Target, the PucR C-terminal helix-turn-helix domain-containing protein of Selenomonas ruminantium: MSLGRFHHPENGITCYEDLGVLKLLSHIRIEELDDFVQETLGPLVAYDDANKTDYLRTLEIYFQENESLPKAAERMFIHANTLRNRLKKIQDVLGVDLNRADRRVRFYVACQALRIIQHP

Starting nanobody: QVQLQESGGGLVQPGGSLRLSCAASGSSIDGYMNGWYRQPPGKQREWVATINRGGGTNYADSVKGRFAISRDNAKNTVYLQMNDLKPEDTAVYYCNAIKRGATSWGQGTQVTVSS

Co-folded model of the target and the binder:
């Protein structure tokens, strides 16, 4: 798997933590990554598909901006209050409290795993 | 590709029970996450229950303790047992199957809870 395919200009090529997580995940069988992603993000993926929303992308940007509401909202060209409401909806859909650090890490890793799975 | 068809909906009185079935064809549901969603009149489709590949279940708070999702891989079918039904449970119920981030949906079955 090529790490170069997962670089994004808005996230910066110099994000060492993203490269390390992607390298670790690249050694895992795709079936196991898929199980993890399905268990973690499946309800949100299905919600977006059914309702034509982009909440999964919202969550990805939030993590890419180090969970900074102001920075993520700026990047998305929306008010911080709008982003806060989207994150509340995301938590409701996933049945999770993203204020817990162990949950944030799980969902961050799931977003990275999804990027790997979606690469054919 | 998996194709899904819901059945078992209908009109039921408050406090009643229904069992929905979601028959899969074209592919085995083994290895999929399955879910039930519902769309109340005039509202967006909302999550109800999920059963993961390993059989673990999770439920929306509004249905926890009243609804039970299950799967029978031999019959290629997912079920939703709905007990103690309330008028707010009135909706079109959809099942889905998720694999590798892709979602397949059924066409839906109407559940109406009315006196």
């Amino acid at each position: 798997m090529s790490l170069g395919r997962f670089h994004h200009p808005e996230n910066g090529i110099t994000c060492y933590e993203d490269l390390g997580v992607l390298k670790l995940l690249s050694h895992i069988r795709i079936e196991e990554l898929d199980d993890f992603v399905q268990e973690t993000l499946g309800p949100l993926v299905a919600y977006d598909d059914a309702n034509k929303t982009d909440y999964l992308r919202t969550l990805e940007i939030y993590f890419q901006e180090n969970e900074s509401l102001p920075k993520a909202a700026e990047r998305m060209f929306i008010h911080a209050n709008t982003l806060r409401n989207r994150l509340k909806k995301i938590q409701d859909v996933l049945g999770v409290d993203l204020n817990r650090a162990d949950r944030r890490v799980r969902f961050y890793v799931a977003c990275q795993a999804l990027r790997i799975i979606q690469h054919p | 590709q998996v194709q899904l068809q819901e059945s078992g909906g209908g009109l039921v009185q408050p406090g009643g029970s229904l069992r929905l079935s979601c028959a899969a064809s074209g592919s085995s549901i083994d290895g999929y996450m399955n879910g039930w969603y519902r769309q109340p009149p005039g509202k967006q489709r909302e999550w109800v229950a999920t059963i993961n590949r390993g059989g673990g279940t999770n439920y929306a708070d509004s249905v926890k303790g009243r609804f039970a999702i299950s799967r029978d891989n031999a019959k290629n079918t997912v079920y939703l047992q709905m007990n103690d039904l309330k008028p707010e449970d009135t909706a079109v119920y959809y099942c889905n199957a998720i694999k590798r981030g892709a979602t397949s949906w059924g066409q839906g079955t109407q559940v109406t809870v009315s006196s």

The site was a mostly helical surface centred on target residues I30 to N51, with L114 and I117 alongside. At the start, binder M33 in CDR1 lay against target Q38 and E39, and R53 in CDR2 formed a salt bridge with target D35. CDR3 met target D34 and G42, while the framework reached target P43, A46, D49, A50 and N51.

Numbering is sequential along each chain and follows no antibody scheme. All structures and effects described here are computed predictions, untested by experiment. Each variant was made from the best design so far, the baseline, and compared with it.

The first variant was I98→M + G101→L, in CDR3. Binder I98 had rested on target G42, and G101 had only grazed target D34 and V45. Predicted binding improved, and the pair entered the baseline. M98 spread across target Q38, G42, V45 and A46, L101 reached target V37, V45 and L114, and binder residues 98 to 101 all made backbone hydrogen bonds to target Q38. Better coverage of this nonpolar patch probably helped, though neither substitution can be credited alone.

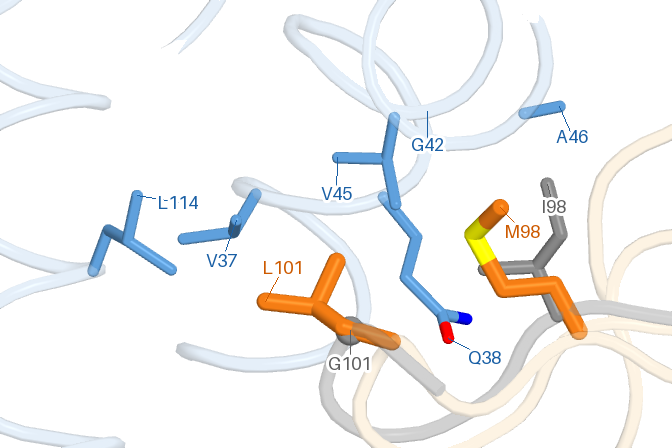
I98→M + G101→L, with old side chains gray, new ones orange, and target V37, Q38, G42, V45, A46 and L114 blue. Dashes in these pictures mark polar contacts in a single prediction; the text counts only contacts that most of the models share.

L101→H replaced the leucine lying against target V37, V45 and L114. This variant was predicted to bind more weakly, so leucine stayed. Histidine found no lasting contact, and binder K99 and R100 each lost a backbone hydrogen bond. A polar ring seems poorly suited to this aliphatic patch.

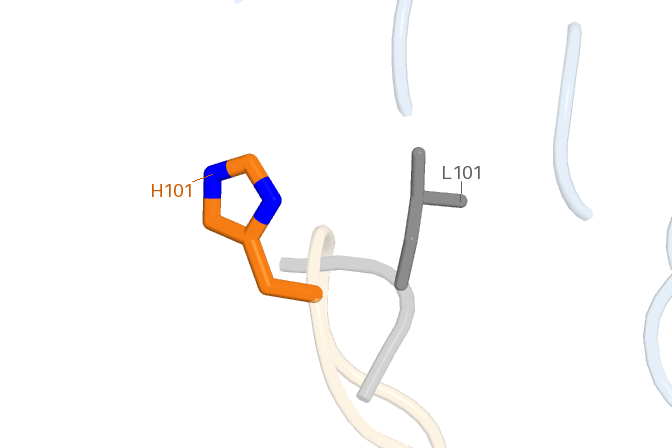
L101→H, with the old binder overlaid on the new pose and no target residue near enough to draw.

R100→I + L101→F changed the same leucine along with the arginine that touched target I30 and bonded through its backbone to D34 and Q38. Predicted affinity decreased sharply, and the pair was dropped. I100 met target D34 and I117, while F101 left target V37 and V45 to lie on L114, I117 and Q118. The ring may have been too bulky for the leucine's place, but its effect was not isolated.

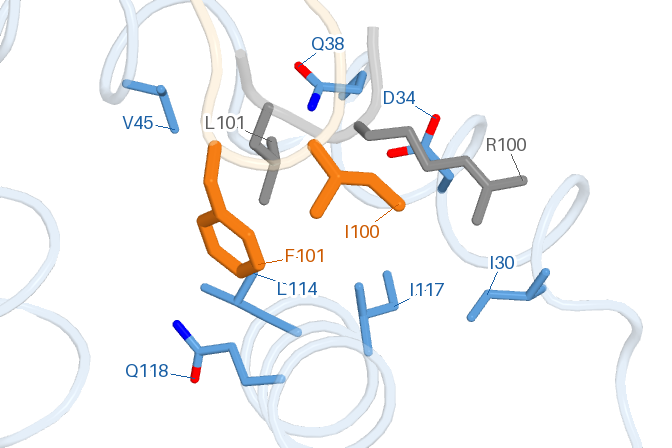
R100→I + L101→F with target I30, D34, Q38, V45, L114, I117 and Q118.

In R100→M + T103→L, that arginine changed together with a threonine that only brushed target V45 and D49. Predicted binding was essentially unchanged, and the baseline stood. M100 lay on target I30 and D34, and L103 covered target V45, A46 and D49. Binder L101, however, lost its hold on target V37, Q38 and V45, so gains and losses may have cancelled.

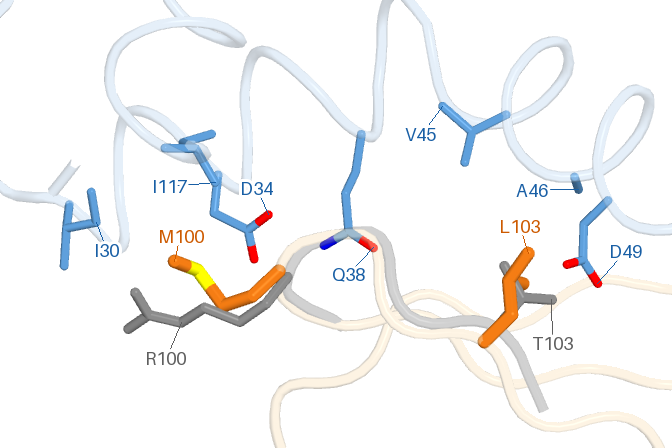
R100→M + T103→L with target I30, D34, Q38, V45, A46 and D49.

R100→H + T103→R again replaced the arginine on target I30 and the threonine near target D49. The predicted effect was negative, and neither was kept. H100 touched target D34 and R103 formed a salt bridge with target D49, but binder L101 came away from target Q38, V45 and L114. The new charge pair apparently could not make up for the disturbed loop.

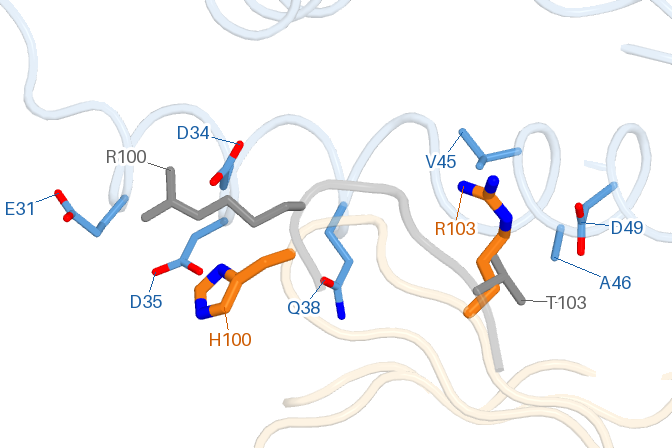
R100→H + T103→R near target D34, Q38, V45 and D49.

N52→Y + L101→I altered a CDR2 asparagine in faint contact with target E39 and the leucine on target V37, V45 and L114. The predicted effect was neutral, leaving the baseline in place. Y52 leaned on target E39, and I101 touched target V45, L114 and Q118. Another aliphatic residue of the same size thus appeared tolerable at 101, at least in this pairing.

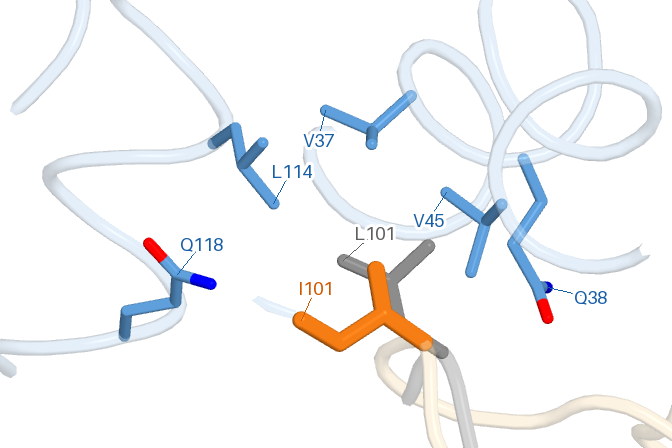
L101→I with target V37, Q38, V45, L114 and Q118.

G56→R added a side chain at a CDR2 position that had no stable contact with the target. Predicted affinity increased, and R56 was carried forward. It lay against target E39 and formed a salt bridge with it. The likely benefit was a polar partner for a carboxylate that glycine could not reach.

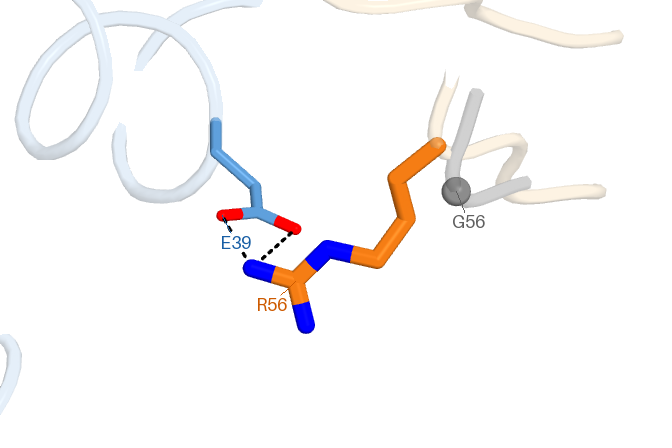
G56→R beside target E39.

R56→D + L101→Y reversed the charge facing target E39 and replaced the leucine on the nonpolar patch. The variant was predicted to bind far more weakly and was discarded. D56 held no contact, Y101 shifted to target L114, I117 and Q118 as phenylalanine had, and binder M98 and K99 lost their bonds to target Q38. Charge repulsion and an oversized ring could both have contributed.

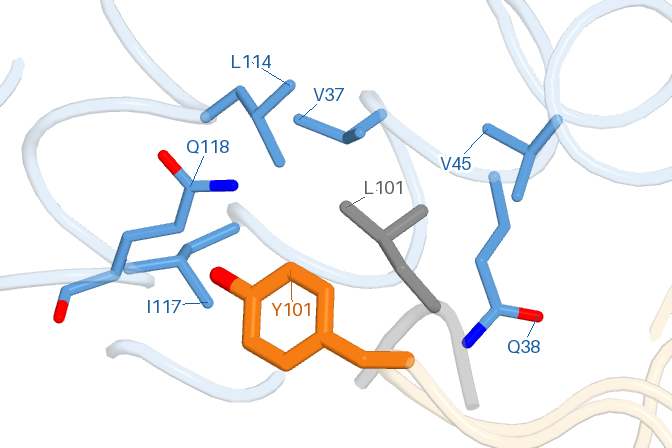
L101→Y with target V37, Q38, V45, L114, I117 and Q118.

G54→K replaced another CDR2 glycine that lacked a consistent partner. The predicted effect was positive, and K54 joined the baseline. Both it and binder R53 gained salt bridges to target E32. Extra positive charge plausibly suited this acidic stretch of the target, which includes E31, E32, D34 and D35.

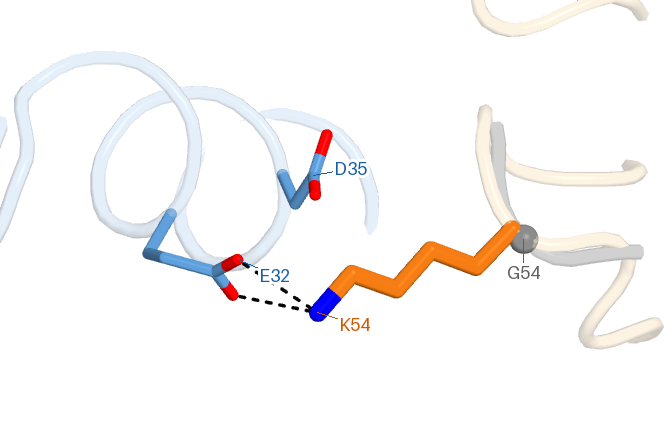
G54→K near target E32 and D35.

R56→V + T103→W exchanged the arginine paired with target E39 and the threonine skimming target V45 and D49. Predicted binding was greatly reduced, so the baseline was retained. V56 made no persistent contact. W103 lay on target V45 and hydrogen-bonded to D49, but binder M98 lost target V45, A46 and its bond to Q38. The cost may have come from the missing salt bridge, from crowding of CDR3, or from both.

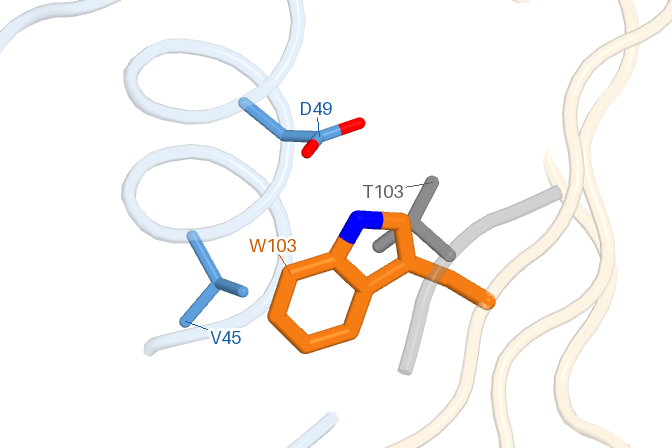
T103→W beside target V45 and D49.

N52→S + T103→N changed two lightly engaged residues, the first near target E39 and the second near target V45 and D49. This variant was predicted to bind more tightly and became the baseline. S52 hydrogen-bonded to target E39 and N103 settled against target D49, although binder N58 lost its bond to target E39 and binder R53 its bridge to target E32. Small polar groups may fit well beside these carboxylates, but their separate contributions are unknown.

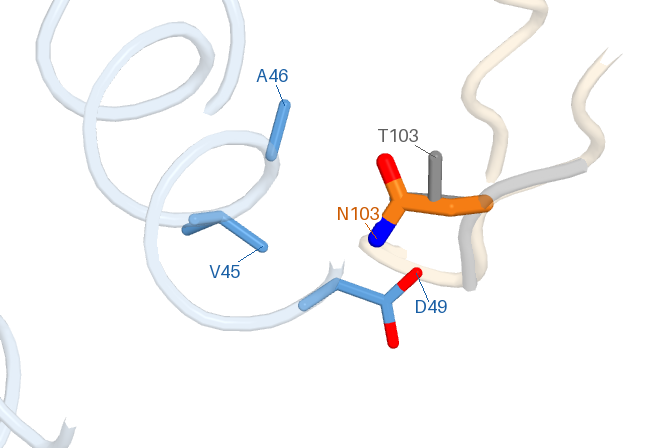
T103→N with target V45, A46 and D49.

K54→R + K99→R swapped two lysines. By then binder K54 only grazed target E32 and D35, while K99 bonded to target Q38 through its backbone. Predicted affinity stayed about level, and both lysines remained. R54 bridged to target D35 but also approached the positively charged target R29, and R99 scarcely reached target Q38. These changes may have offset each other.

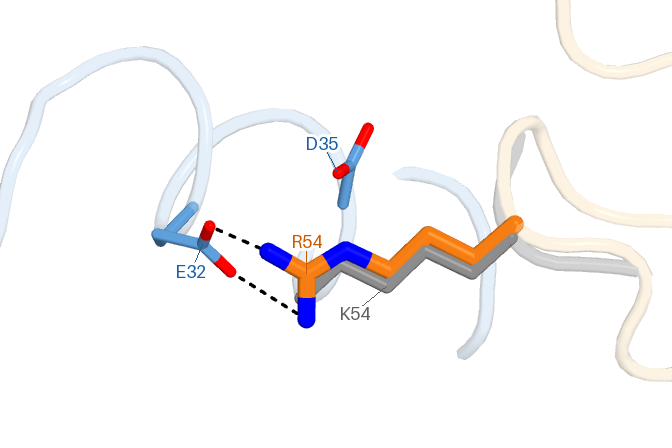
K54→R near target E32 and D35.

N103→R replaced the asparagine resting on target D49. Predicted binding was reduced, and asparagine was kept. R103 touched target V45 and D49 without forming a salt bridge, and binder M98 and K99 lost their backbone bonds to target Q38. As in the earlier variant containing R103, the long side chain seemed to unsettle the rest of CDR3.

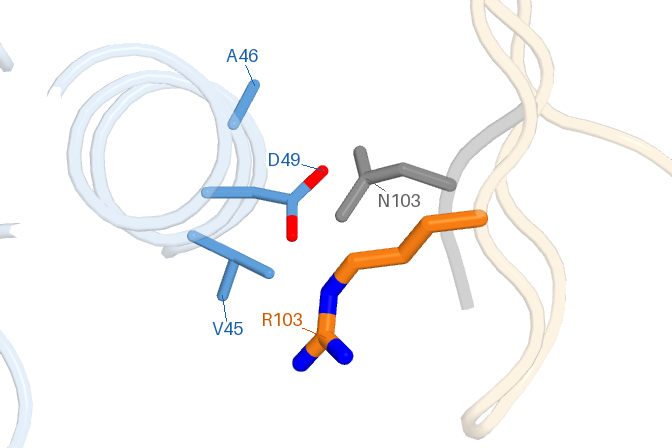
N103→R with target V45, A46 and D49.

R53→H changed the arginine that had formed a salt bridge with target D35 from the start. Predicted affinity decreased, so R53 stayed. Histidine still touched and hydrogen-bonded to target D35, but the bridge was gone, as were CDR3 contacts from M98 to target Q38 through its backbone and from R100 to target I30. A shorter, mostly neutral side chain was probably a poorer match for this acidic surface.

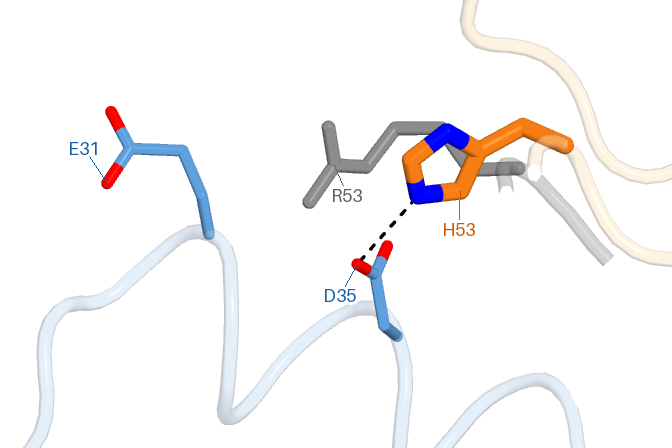
R53→H near target E31 and D35.

R56→N put a neutral amide in place of the arginine bridged to target E39. Predicted binding was about the same, and the baseline kept R56. N56 hydrogen-bonded to the same glutamate, suggesting that, at least with binder S52 present, a hydrogen-bond donor could serve here without a positive charge.

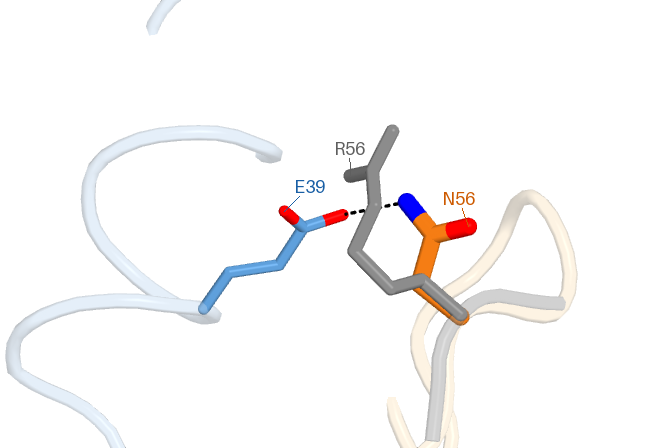
R56→N beside target E39.

R100→N shortened a residue that lay on target I30 and D34 and made backbone bonds to D34 and Q38. There was no clear change in predicted affinity, and the substitution was not adopted. N100 retained only the backbone bond to target Q38, which implies that the arginine's other contacts contributed little.

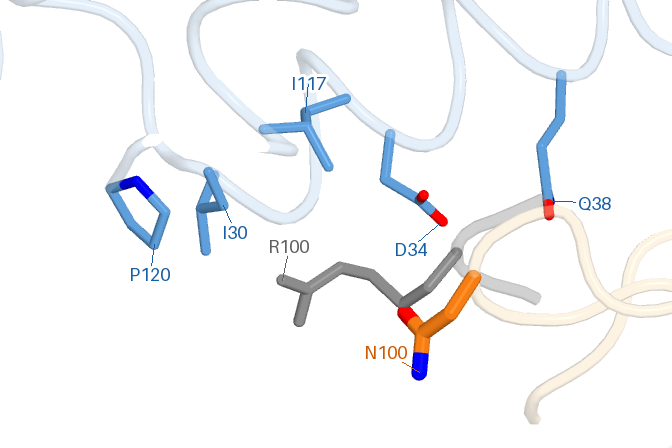
R100→N with target I30, D34, Q38, I117 and P120.

N103→Y placed an aromatic ring where asparagine had met target D49. The predicted effect was strongly negative, and the baseline held. Y103 moved onto target V45 and A46, while binder M98 lost its contact with target A46 and its bond to Q38. The ring probably competed with the methionine for the same surface, as tryptophan may have done.

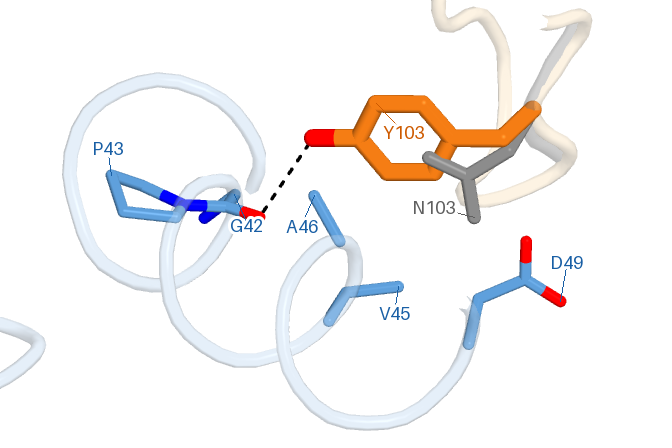
N103→Y with target G42, P43, V45, A46 and D49.

The best design overall carried N52→S + G54→K + G56→R + I98→M + G101→L + T103→N. It was predicted to bind far more tightly than the starting nanobody, and its interface was modelled with confidence.

Final sequence: QVQLQESGGGLVQPGGSLRLSCAASGSSIDGYMNGWYRQPPGKQREWVATISRKGRTNYADSVKGRFAISRDNAKNTVYLQMNDLKPEDTAVYYCNAMKRLANSWGQGTQVTVSS

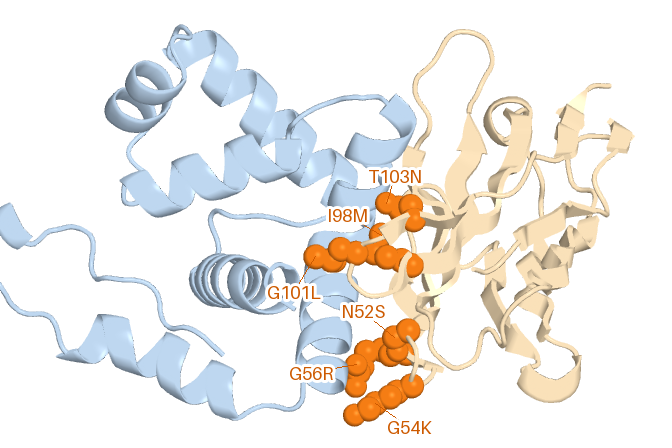
The whole final complex, with the target pale blue, the binder pale orange and side chains that differ from the start as orange spheres.

For this target, the predictions favored a CDR3 with flexible nonpolar side chains at 98 and 101, covering target V37, G42, V45, A46 and L114 while its backbone bonded to target Q38. Methionine with leucine served well, and isoleucine at 101 appeared acceptable. In CDR2 they favored positive charge at 53 and 54, facing target E32 and D35, and hydrogen-bond donors at 52 and 56, facing target E39. Binder position 100 tolerated some variety, and 103 did best with a small polar residue. Framework residues Y37, Q44, R45, W47 and W105 completed the interface but were never varied.

The predictions argued against histidine at binder position 53 or 101 and against arginine or tyrosine at 103. Large aromatics at 101, tryptophan at 103, and aspartate or valine at 56 also looked unfavorable, though they were seen only in paired substitutions. New contacts generally brought no predicted gain when they came at the expense of those made by binder M98 and L101.